Antibody variants against the core-binding domain of XerC

The target is the core-binding domain of tyrosine recombinase XerC from Chlamydia pneumoniae: MIASIYSFLDYLKMVKSASPHTLRNYCLDLNGLKIFLEERGNLAPSSPLQLATEKRKVSELPFSLFTKEHVRMYIAKLIENGKAKRTIKRCLSSIKSFAHYCV

The starting antibody Fv, with each chain numbered sequentially, is: VH: EVQLVQSGAEVKKPGSSVKVSCKASGGNFSLLAISWVRQAPGQGLEWMGGILIIVDDINYAQKFQGRVTITADESTSTAYMELSSLRSEDTAVYYCARAKMSWREGSSYLDSWGQGTLVTVSS VL: NFMLTQPHSVSESPGKTVTISCTRSSGSIGSYFVYWYQQRPGSAPTTVIYRNSERPSGVPDRFSGSIDSSSNSASLTISGLKTEDEADYYCQSQEDFDTNLVFGGGTKLTVL

A model of the two together, with the target as the first chain:
């Protein structure tokens, strides 16, 4: 999964010409999901997602953990933690865009 | 703080449909999860289904799959439950309730309830 | 796909203690939280216990909840019974990690 996130971020940069601000937001939002899925899968925490290619580390995160149910849990966590509606909507949009890229 | 106000009582004929409304106030409607629960006269509580509005994710109890439709209108802060092909055994009080999810354990409970809507199905 | 079994009715005198059981037919009672609702006649249910044993604000401390893994059951205990406690009581849990809720059959508490 993590290699696919980096492929998606590179696609946004090189094909869609996404701004540095937009890329940072996608990276932050998908990093939050990554950490959540690692915890749900009882996996050891891995390095945070990085935009700089030379800083990237790719660990194993099975796509089997990337389910509609686990995304719903992650959204519920953001709601319980008092995140603003706009932040949750942006995060959900980032996750949906990544999911579409992976199809 | 979330308050739920439901539409008034209805009398329906067998084979028709009913659509019950649930207007939410106090809080952010898009961040709510709304469940629908019915209670036949002298009977227990029966979960029908629910929606997590911001995700537009709808789950139905298997018993009602194909007969129940749950929707939400963010512009009016109103959730809806429609039950089709009504039978006399569908006579019940229908409640909407806000579901509060414990994301860590993946469990939910109903922490705020509407007043209930009596639906009577008779010929 | 499981059931929560409650006694149909229980009764006890004012000032006494009553315990209402909620037995899970399959899977572990401890896998998901158990919640308890009180429903007075003509009213919508209200939560009296959440997360197995916690009380919402405004619920008297004479209401308590517990889990027993050996009998695969949850219990609602009401001490110092008052006539106002006369109501139907429902336990609730989940079959799996989802929004699908399962209620117990309900228990009518009579305070004599």
């Amino acid at each position: 999964m993590i290699a696919s996130i980096y492929s998606f971020l590179d696609y946004l940069k090189m094909v869609k010409s996404a701004s540095p601000h937009t890329l940072r937001n996608y990276c932050l939002d998908l990093n939050g999901l990554k950490i959540f899925l690692e915890e749900r899968g009882n996996l050891a925490p891995s390095s945070p997602l990085q935009l700089a290619t030379e800083k990237r580390k790719v660990s194993e995160l099975p796509f089997s953990l990337f389910t509609k149910e686990h995304v719903r849990m992650y959204i519920a966590k953001l709601i319980e933690n008092g995140k603003a509606k706009r932040t949750i909507k942006r995060c959900l949009s980032s996750i949906k865009s990544f999911a579409h890229y992976c199809v | 703080e979330v308050q739920l106000v439901q539409s008034g009582a209805e009398v329906k004929k067998p084979g028709s449909s009913v659509k019950v409304s649930c207007k939410a106030s106090g809080g952010n409607f898009s961040l709510l999860a709304i469940s629908w629960v019915r209670q036949a006269p002298g009977q227990g509580l029966e979960w029908m289904g629910g929606i997590l509005i911001i995700v537009d994710d709808i789950n139905y109890a298997q018993k009602f799959q194909g007969r129940v439709t749950i929707t939400a209108d963010e512009s009016t802060s109103t959730a809806y439950m429609e039950l089709s092909s009504l039978r006399s055994e569908d006579t019940a009080v229908y409640y909407c309730a806000r579901a509060k999810m414990s994301w860590r354990e993946g469990s939910s409970y109903l922490d705020s309830w509407g007043q209930g809507t009596l639906v009577t199905v008779s010929s | 796909n499981f059931m929560l079994t409650q006694p149909h009715s229980v009764s006890e005198s004012p000032g006494k203690t009553v315990t209402i059981s909620c037995t899970r037919s399959s899977g572990s009672i401890g896998s998901y939280f158990v919640y308890w609702y009180q429903q007075r006649p003509g009213s919508a249910p209200t939560t009296v216990i959440y997360r197995n044993s916690e009380r919402p604000s405004g619920v008297p401390d004479r209401f308590s909840g517990s889990i027993d893994s050996s009998s695969n059951s949850a219990s609602l205990t009401i001490s110092g019974l008052k006539t106002e406690d006369e109501a139907d009581y429902y336990c609730q849990s989940q079959e799996d990690f989802d929004t699908n809720l399962v209620f117990g059959g309900g228990t009518k508490l009579t305070v004599l």

All structures and binding changes described here are computed predictions, not measurements.

The first mutant changes heavy Asp57 to Tyr and is predicted to impair binding severely. In the starting design, this CDR-H2 aspartate forms salt bridges with target Lys68 and Arg72. The mutant cannot be placed reliably on the target, but a bulky neutral ring is plausibly a poor partner for those two positive charges.

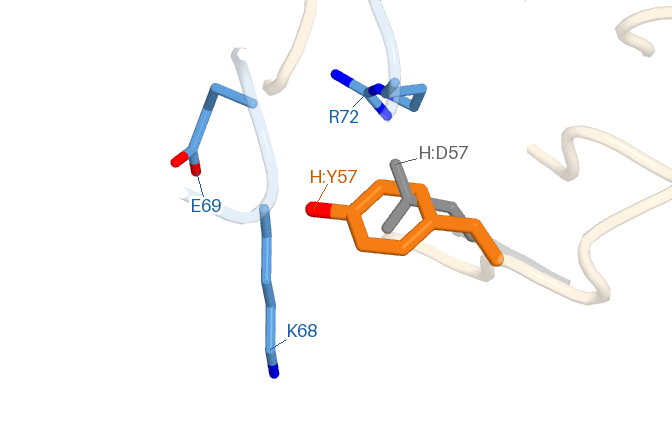
Heavy Asp57 to Tyr, with the old side chain in gray, the new one in orange, and target Lys68, Glu69 and Arg72 in blue. Here and below, any dashes link polar atoms that lie close in one sampled model; some don't hold up in repeat predictions, and the text doesn't count them.

Heavy Leu31 to Ile together with light Phe97 to Tyr has a negative predicted effect. The leucine, in CDR-H1, rests against target Ile79, and the phenylalanine, in CDR-L3, against target Glu69 and Met73. With no dependable model of the complex, the cost could lie in the altered branching, the added hydroxyl or both.

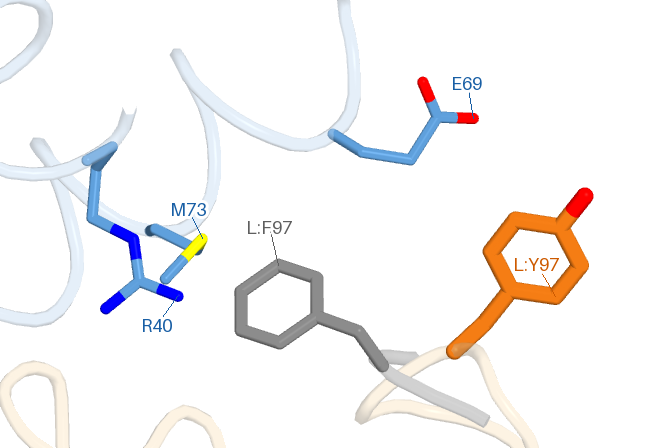
Light Phe97 to Tyr, overlaid on the earlier pose, near target Arg40, Glu69 and Met73.

Heavy Trp103 to Ser is predicted to impair binding. This CDR-H3 tryptophan lies against target Phe36, Ala76, Lys77 and Glu80 and hydrogen bonds to that glutamate. The mutant's placement is uncertain, but serine is presumably too small to cover the same surface.

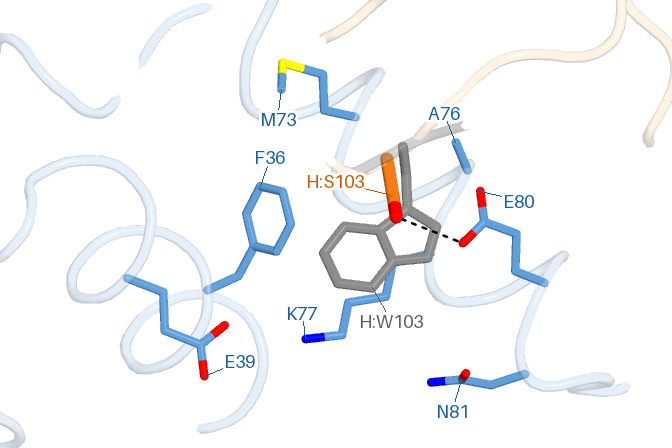
Heavy Trp103 to Ser near target Phe36, Ala76, Lys77 and Glu80.

When heavy Trp103 to Ser is paired with light Gln94 to His, the predicted effect is again negative. The glutamine, in CDR-L3, has no lasting contact with the target. No clear binding mode emerges, and the histidine evidently does not make up for the missing tryptophan.

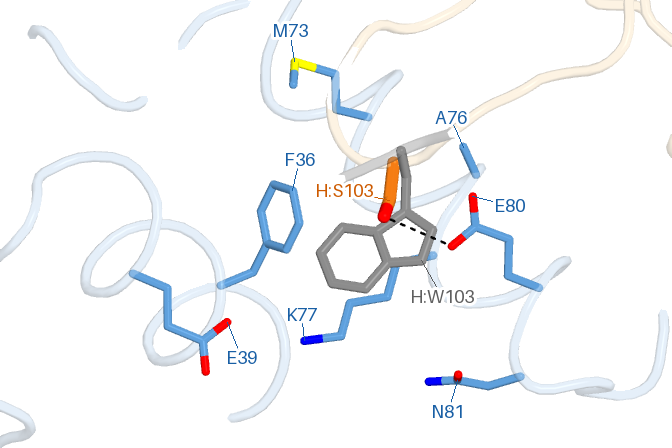
Heavy Trp103 to Ser in the double mutant, near target Phe36, Ala76, Lys77 and Glu80.

For heavy Trp103 to Ile, the predicted effect is strongly negative. The complex again cannot be modelled with confidence. Isoleucine is hydrophobic but has neither a broad ring nor a side-chain donor for target Glu80, which suggests that greasiness alone is not enough here.

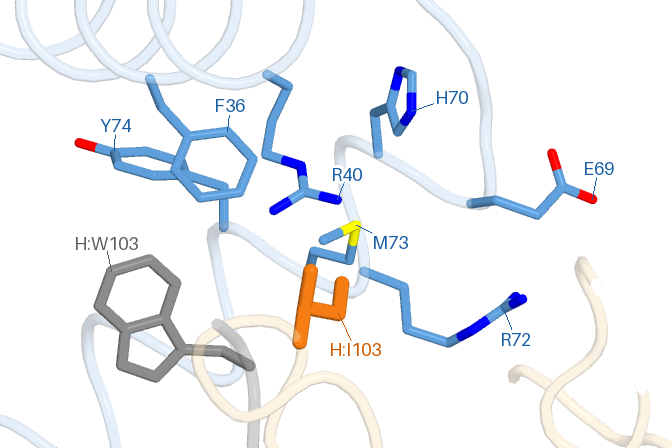
Heavy Trp103 to Ile, overlaid on the earlier pose, with target Phe36, Arg40 and Met73.

Heavy Leu31 to Arg with heavy Asp57 to Arg is predicted to improve binding greatly. Heavy position 31 trades contact with target Ile79 for a hydrogen bond to the backbone of target Lys83, in a loop that a long polar side chain can reach. Heavy Leu52 and Ile54 now meet target Ile79, while heavy Ser30 lets go of target Lys85. Heavy Arg57 gives up both salt bridges and puts a positive charge beside target Arg72, so heavy Arg31 looks the likelier source of the gain, though this pair alone cannot show it. Both replacements are carried forward.

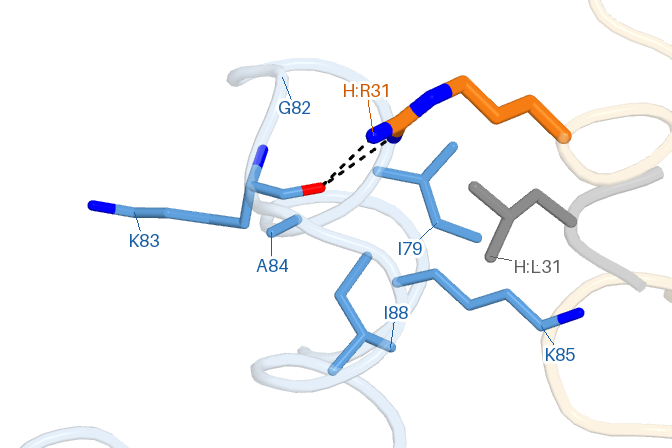
Heavy Leu31 to Arg near target Ile79, Lys83 and Lys85.

On this new background, light Phe97 to Leu is predicted to impair binding. The phenylalanine here touches target Glu69, Arg72, Met73 and Ala76, with a backbone hydrogen bond to the glutamate. Leucine holds none of these contacts, and the salt bridge from light Asp96 to target Arg72 also goes. The ring probably helps seat the loop on this helix.

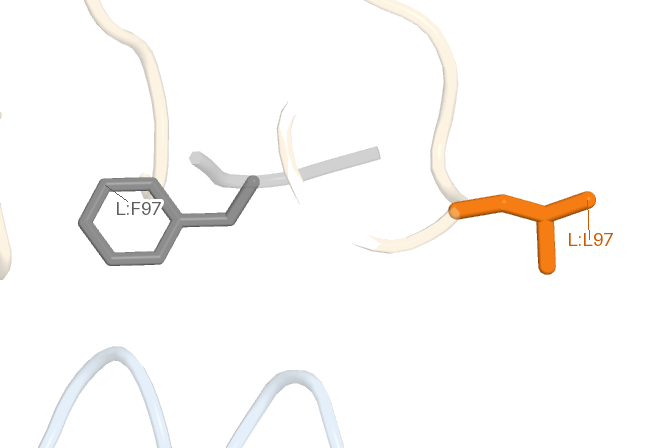
Light Phe97 to Leu, with the old binder overlaid on the new pose and no target residue near enough to draw.

Combining heavy Leu52 to Tyr with light Phe97 to Tyr has a strongly negative predicted effect. Heavy Tyr52, in CDR-H2, still touches target Ile79. Light Tyr97 loses target Ala76 and the backbone bond to target Glu69, and light Asp96 loses its salt bridge. Either larger side chain could be disturbing the fit.

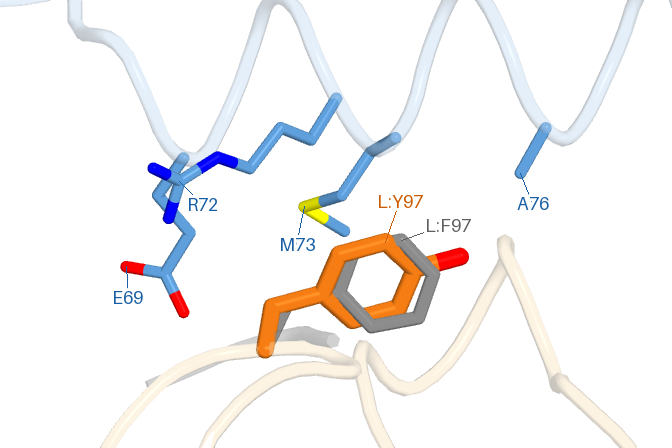
Light Phe97 to Tyr near target Glu69, Arg72, Met73 and Ala76.

Light Tyr32 to Asn, in CDR-L1, is predicted to impair binding sharply. The tyrosine hydrogen bonds to target Glu69, which the shorter asparagine apparently cannot reach. The light Asp96 salt bridge and light Phe97 backbone bond also vanish, suggesting that the tyrosine supports neighbouring CDR-L3.

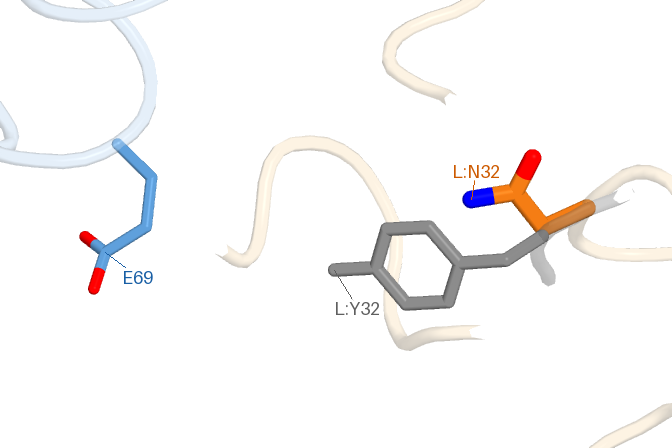
Light Tyr32 to Asn near target Glu69.

The predicted effect of heavy Arg31 to Leu with heavy Trp103 to Val is strongly negative. The pair removes both the side chain that bonds to target Lys83 and the ring that spans target Phe36, Met73, Ala76, Lys77 and Glu80. No trustworthy structure results, and the two losses cannot be weighed separately.

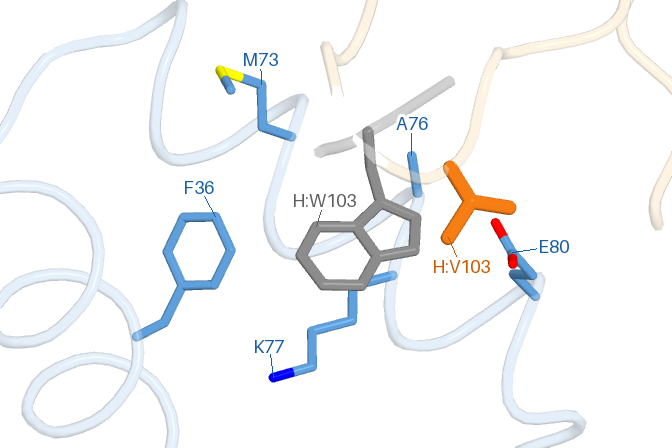
Heavy Trp103 to Val, overlaid on the earlier pose, near target Phe36, Ala76, Lys77 and Glu80.

Light Tyr32 to Leu with light Phe97 to His leaves predicted binding about the same. The leucine loses the hydrogen bond to target Glu69, while the histidine makes one to that residue but covers less of the helix. One polar contact may be standing in for the other, though the contacts do not fully explain the tolerance. Neither replacement is kept.

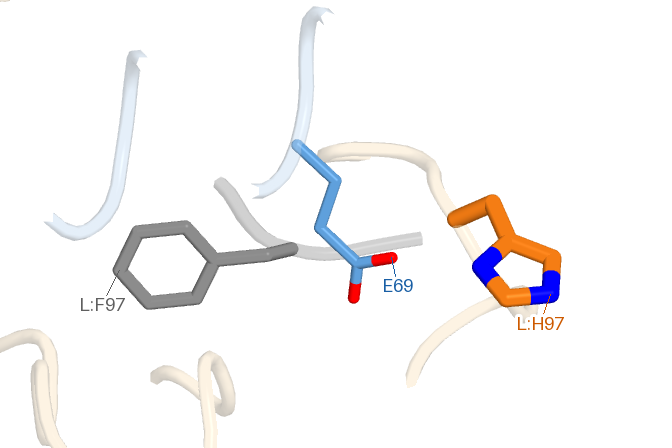
Light Phe97 to His near target Glu69, with the old binder overlaid on the new pose.

Heavy Arg57 to Asp is predicted to improve binding and gives the best design so far. The aspartate only grazes target Arg72 in this model, so relief of charge repulsion is the likely benefit, and heavy Val55 also gains contact with target Ile75. The design now differs from the start only by heavy Arg31, which ties the earlier large gain to that residue.

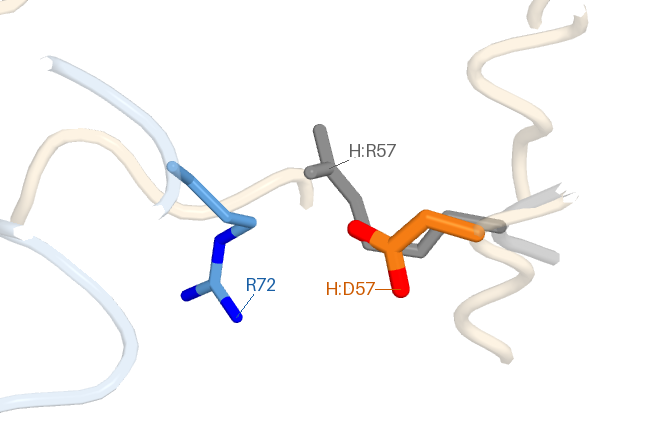
Heavy Arg57 to Asp near target Arg72.

With heavy Asp57 restored, light Tyr32 to Asn again has a strongly negative predicted effect. Here the tyrosine only brushes target Glu69, and the asparagine makes no stable contact. Light Phe97 once more loses its backbone bond to that glutamate, and now touches target Arg40 and His70, consistent with a shift in CDR-L3.

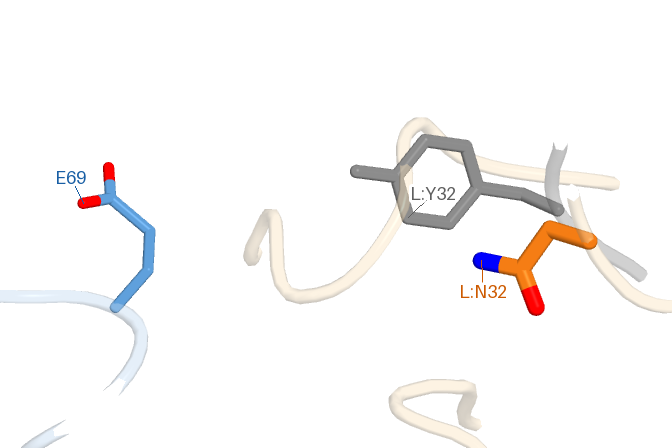
Light Tyr32 to Asn shown with target Glu69.

Heavy Asn59 to Phe with heavy Arg104 to Tyr is predicted to impair binding greatly. The phenylalanine, in CDR-H2, presses on target Arg72, which the asparagine hardly reached, and the tyrosine, in CDR-H3, keeps the backbone hydrogen bond to target Arg40. Packing increases elsewhere, but light Phe97 loses its backbone bond to target Glu69. The added bulk may displace the interface, though neither replacement can be singled out.

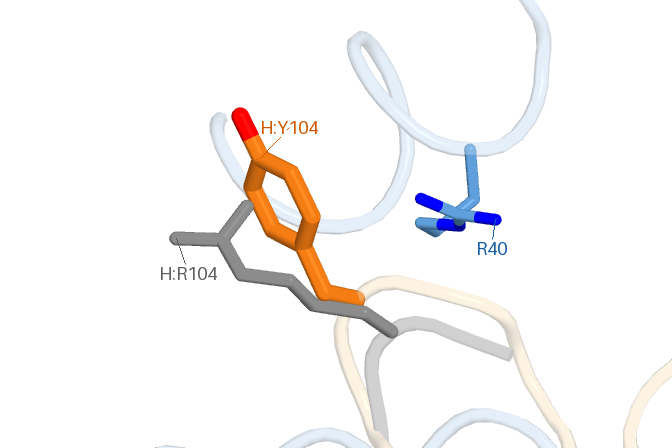
Heavy Arg104 to Tyr near target Arg40.

For heavy Arg31 to Gln with light Tyr32 to Ala, the predicted effect is strongly negative. Glutamine keeps both contacts that the arginine has here, with target Ile79 and the target Lys83 backbone. Alanine falls short of target Glu69, and heavy Leu52 leaves target Ile79. The asparagine mutants make the missing tyrosine a suspect, but losing the arginine's charge may also matter.

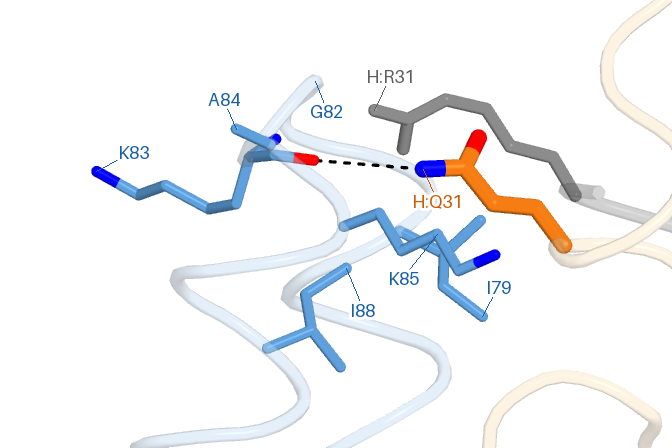
Heavy Arg31 to Gln near target Ile79, Lys83 and Lys85.

Light Asp98 to Leu, in CDR-L3, has a positive predicted effect and is carried forward. The aspartate's salt bridge to target Arg72 is lost, and the leucine scarcely meets that residue. However, light Asp96 takes over the bridge, light Phe97 adds a backbone bond to the same arginine, and heavy Ile54 gains target Ile88. Removing one of two nearby negative charges may let the loop settle better.

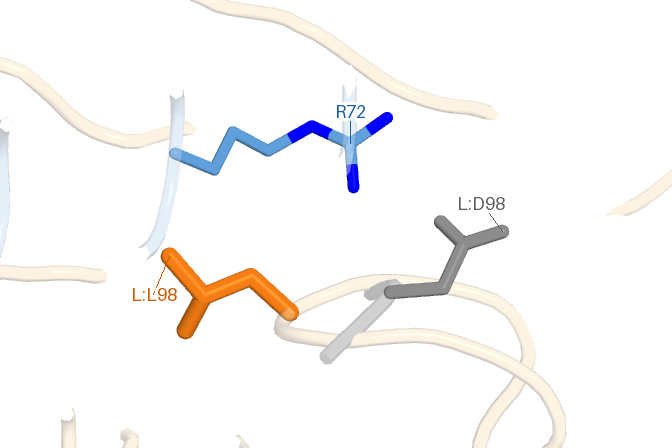
Light Asp98 to Leu near target Arg72.

Heavy Gly106 to Pro with light Asp96 to Glu is predicted to impair binding. The proline, in CDR-H3, lies against target Arg40 and Met73, where glycine had only glancing contact with the target. The glutamate keeps the salt bridge to target Arg72 and avoids the close like-charge approach to target Glu69. These contacts do not explain the result, though backbone strain from proline is possible.

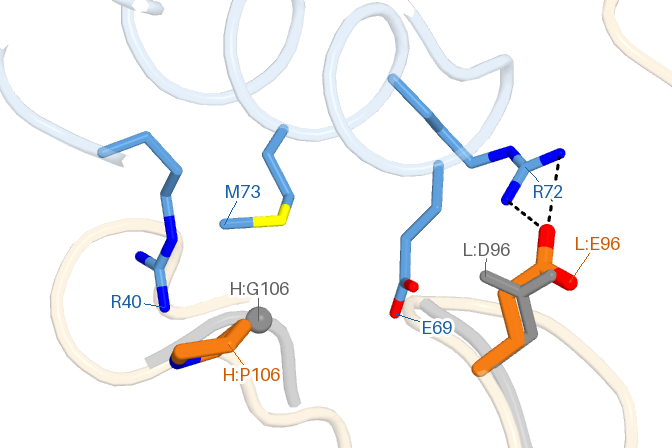
Light Asp96 to Glu and heavy Gly106 to Pro near target Arg40, Glu69, Arg72 and Met73.

The predicted effect of light Phe97 to Trp is negative. Tryptophan keeps both backbone bonds and the same contacts with target Glu69, Arg72, Met73 and Ala76. The larger ring gains no new partner, and the contacts leave its cost unexplained.

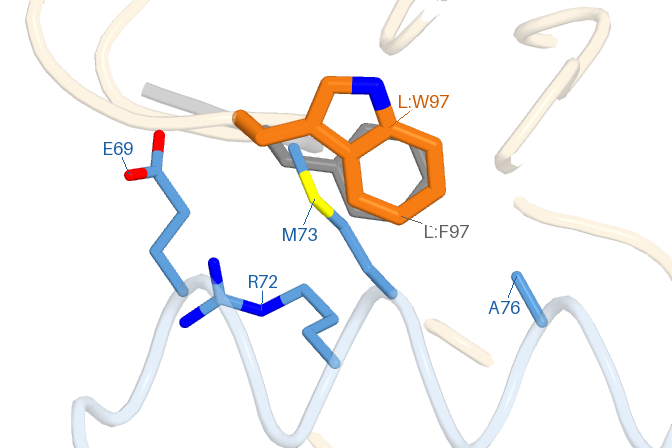
Light Phe97 to Trp near target Glu69, Arg72, Met73 and Ala76.

The best design overall carries heavy Leu31 to Arg and light Asp98 to Leu, has a confidently modelled interface, and is predicted to bind far better than the start: VH: EVQLVQSGAEVKKPGSSVKVSCKASGGNFSRLAISWVRQAPGQGLEWMGGILIIVDDINYAQKFQGRVTITADESTSTAYMELSSLRSEDTAVYYCARAKMSWREGSSYLDSWGQGTLVTVSS VL: NFMLTQPHSVSESPGKTVTISCTRSSGSIGSYFVYWYQQRPGSAPTTVIYRNSERPSGVPDRFSGSIDSSSNSASLTISGLKTEDEADYYCQSQEDFLTNLVFGGGTKLTVL

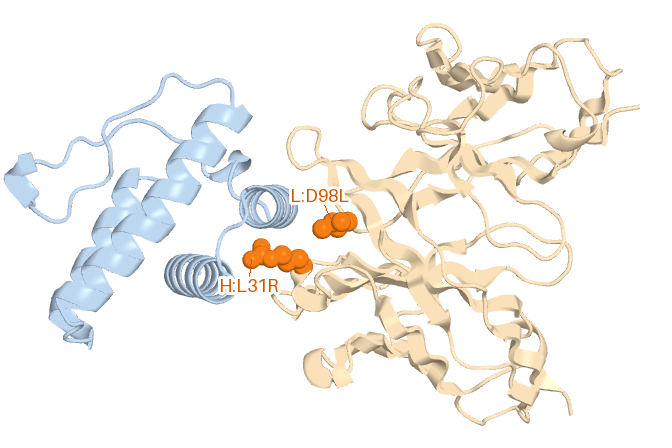
The final complex, with the target in pale blue, the binder in pale orange, and heavy Arg31 and light Leu98 as orange spheres.

On the heavy chain, the predictions favor arginine at position 31, reaching the target Lys83 backbone, and tryptophan at 103, covering the surface around target Ala76 and bonding to target Glu80. In the final model, hydrophobic heavy Leu52, Ile54 and Val55 cover target Ile75, Ile79, Ile88 and Leu92, and heavy framework Glu74 pairs with target Lys85. Heavy position 57, facing target Arg72, does better with aspartate than with tyrosine or arginine.

On the light chain, the predictions favor Tyr32 and Phe97 against the helix bearing target Glu69, with leucine preferred to aspartate at light position 98 and light Asp96 left to pair with target Arg72. They argue against smaller side chains at heavy 103, asparagine at light 32, and leucine or tryptophan at light 97, although light Leu32 and His97 are tolerated as a pair. They also give no support to adding aromatic bulk simply to make more contact.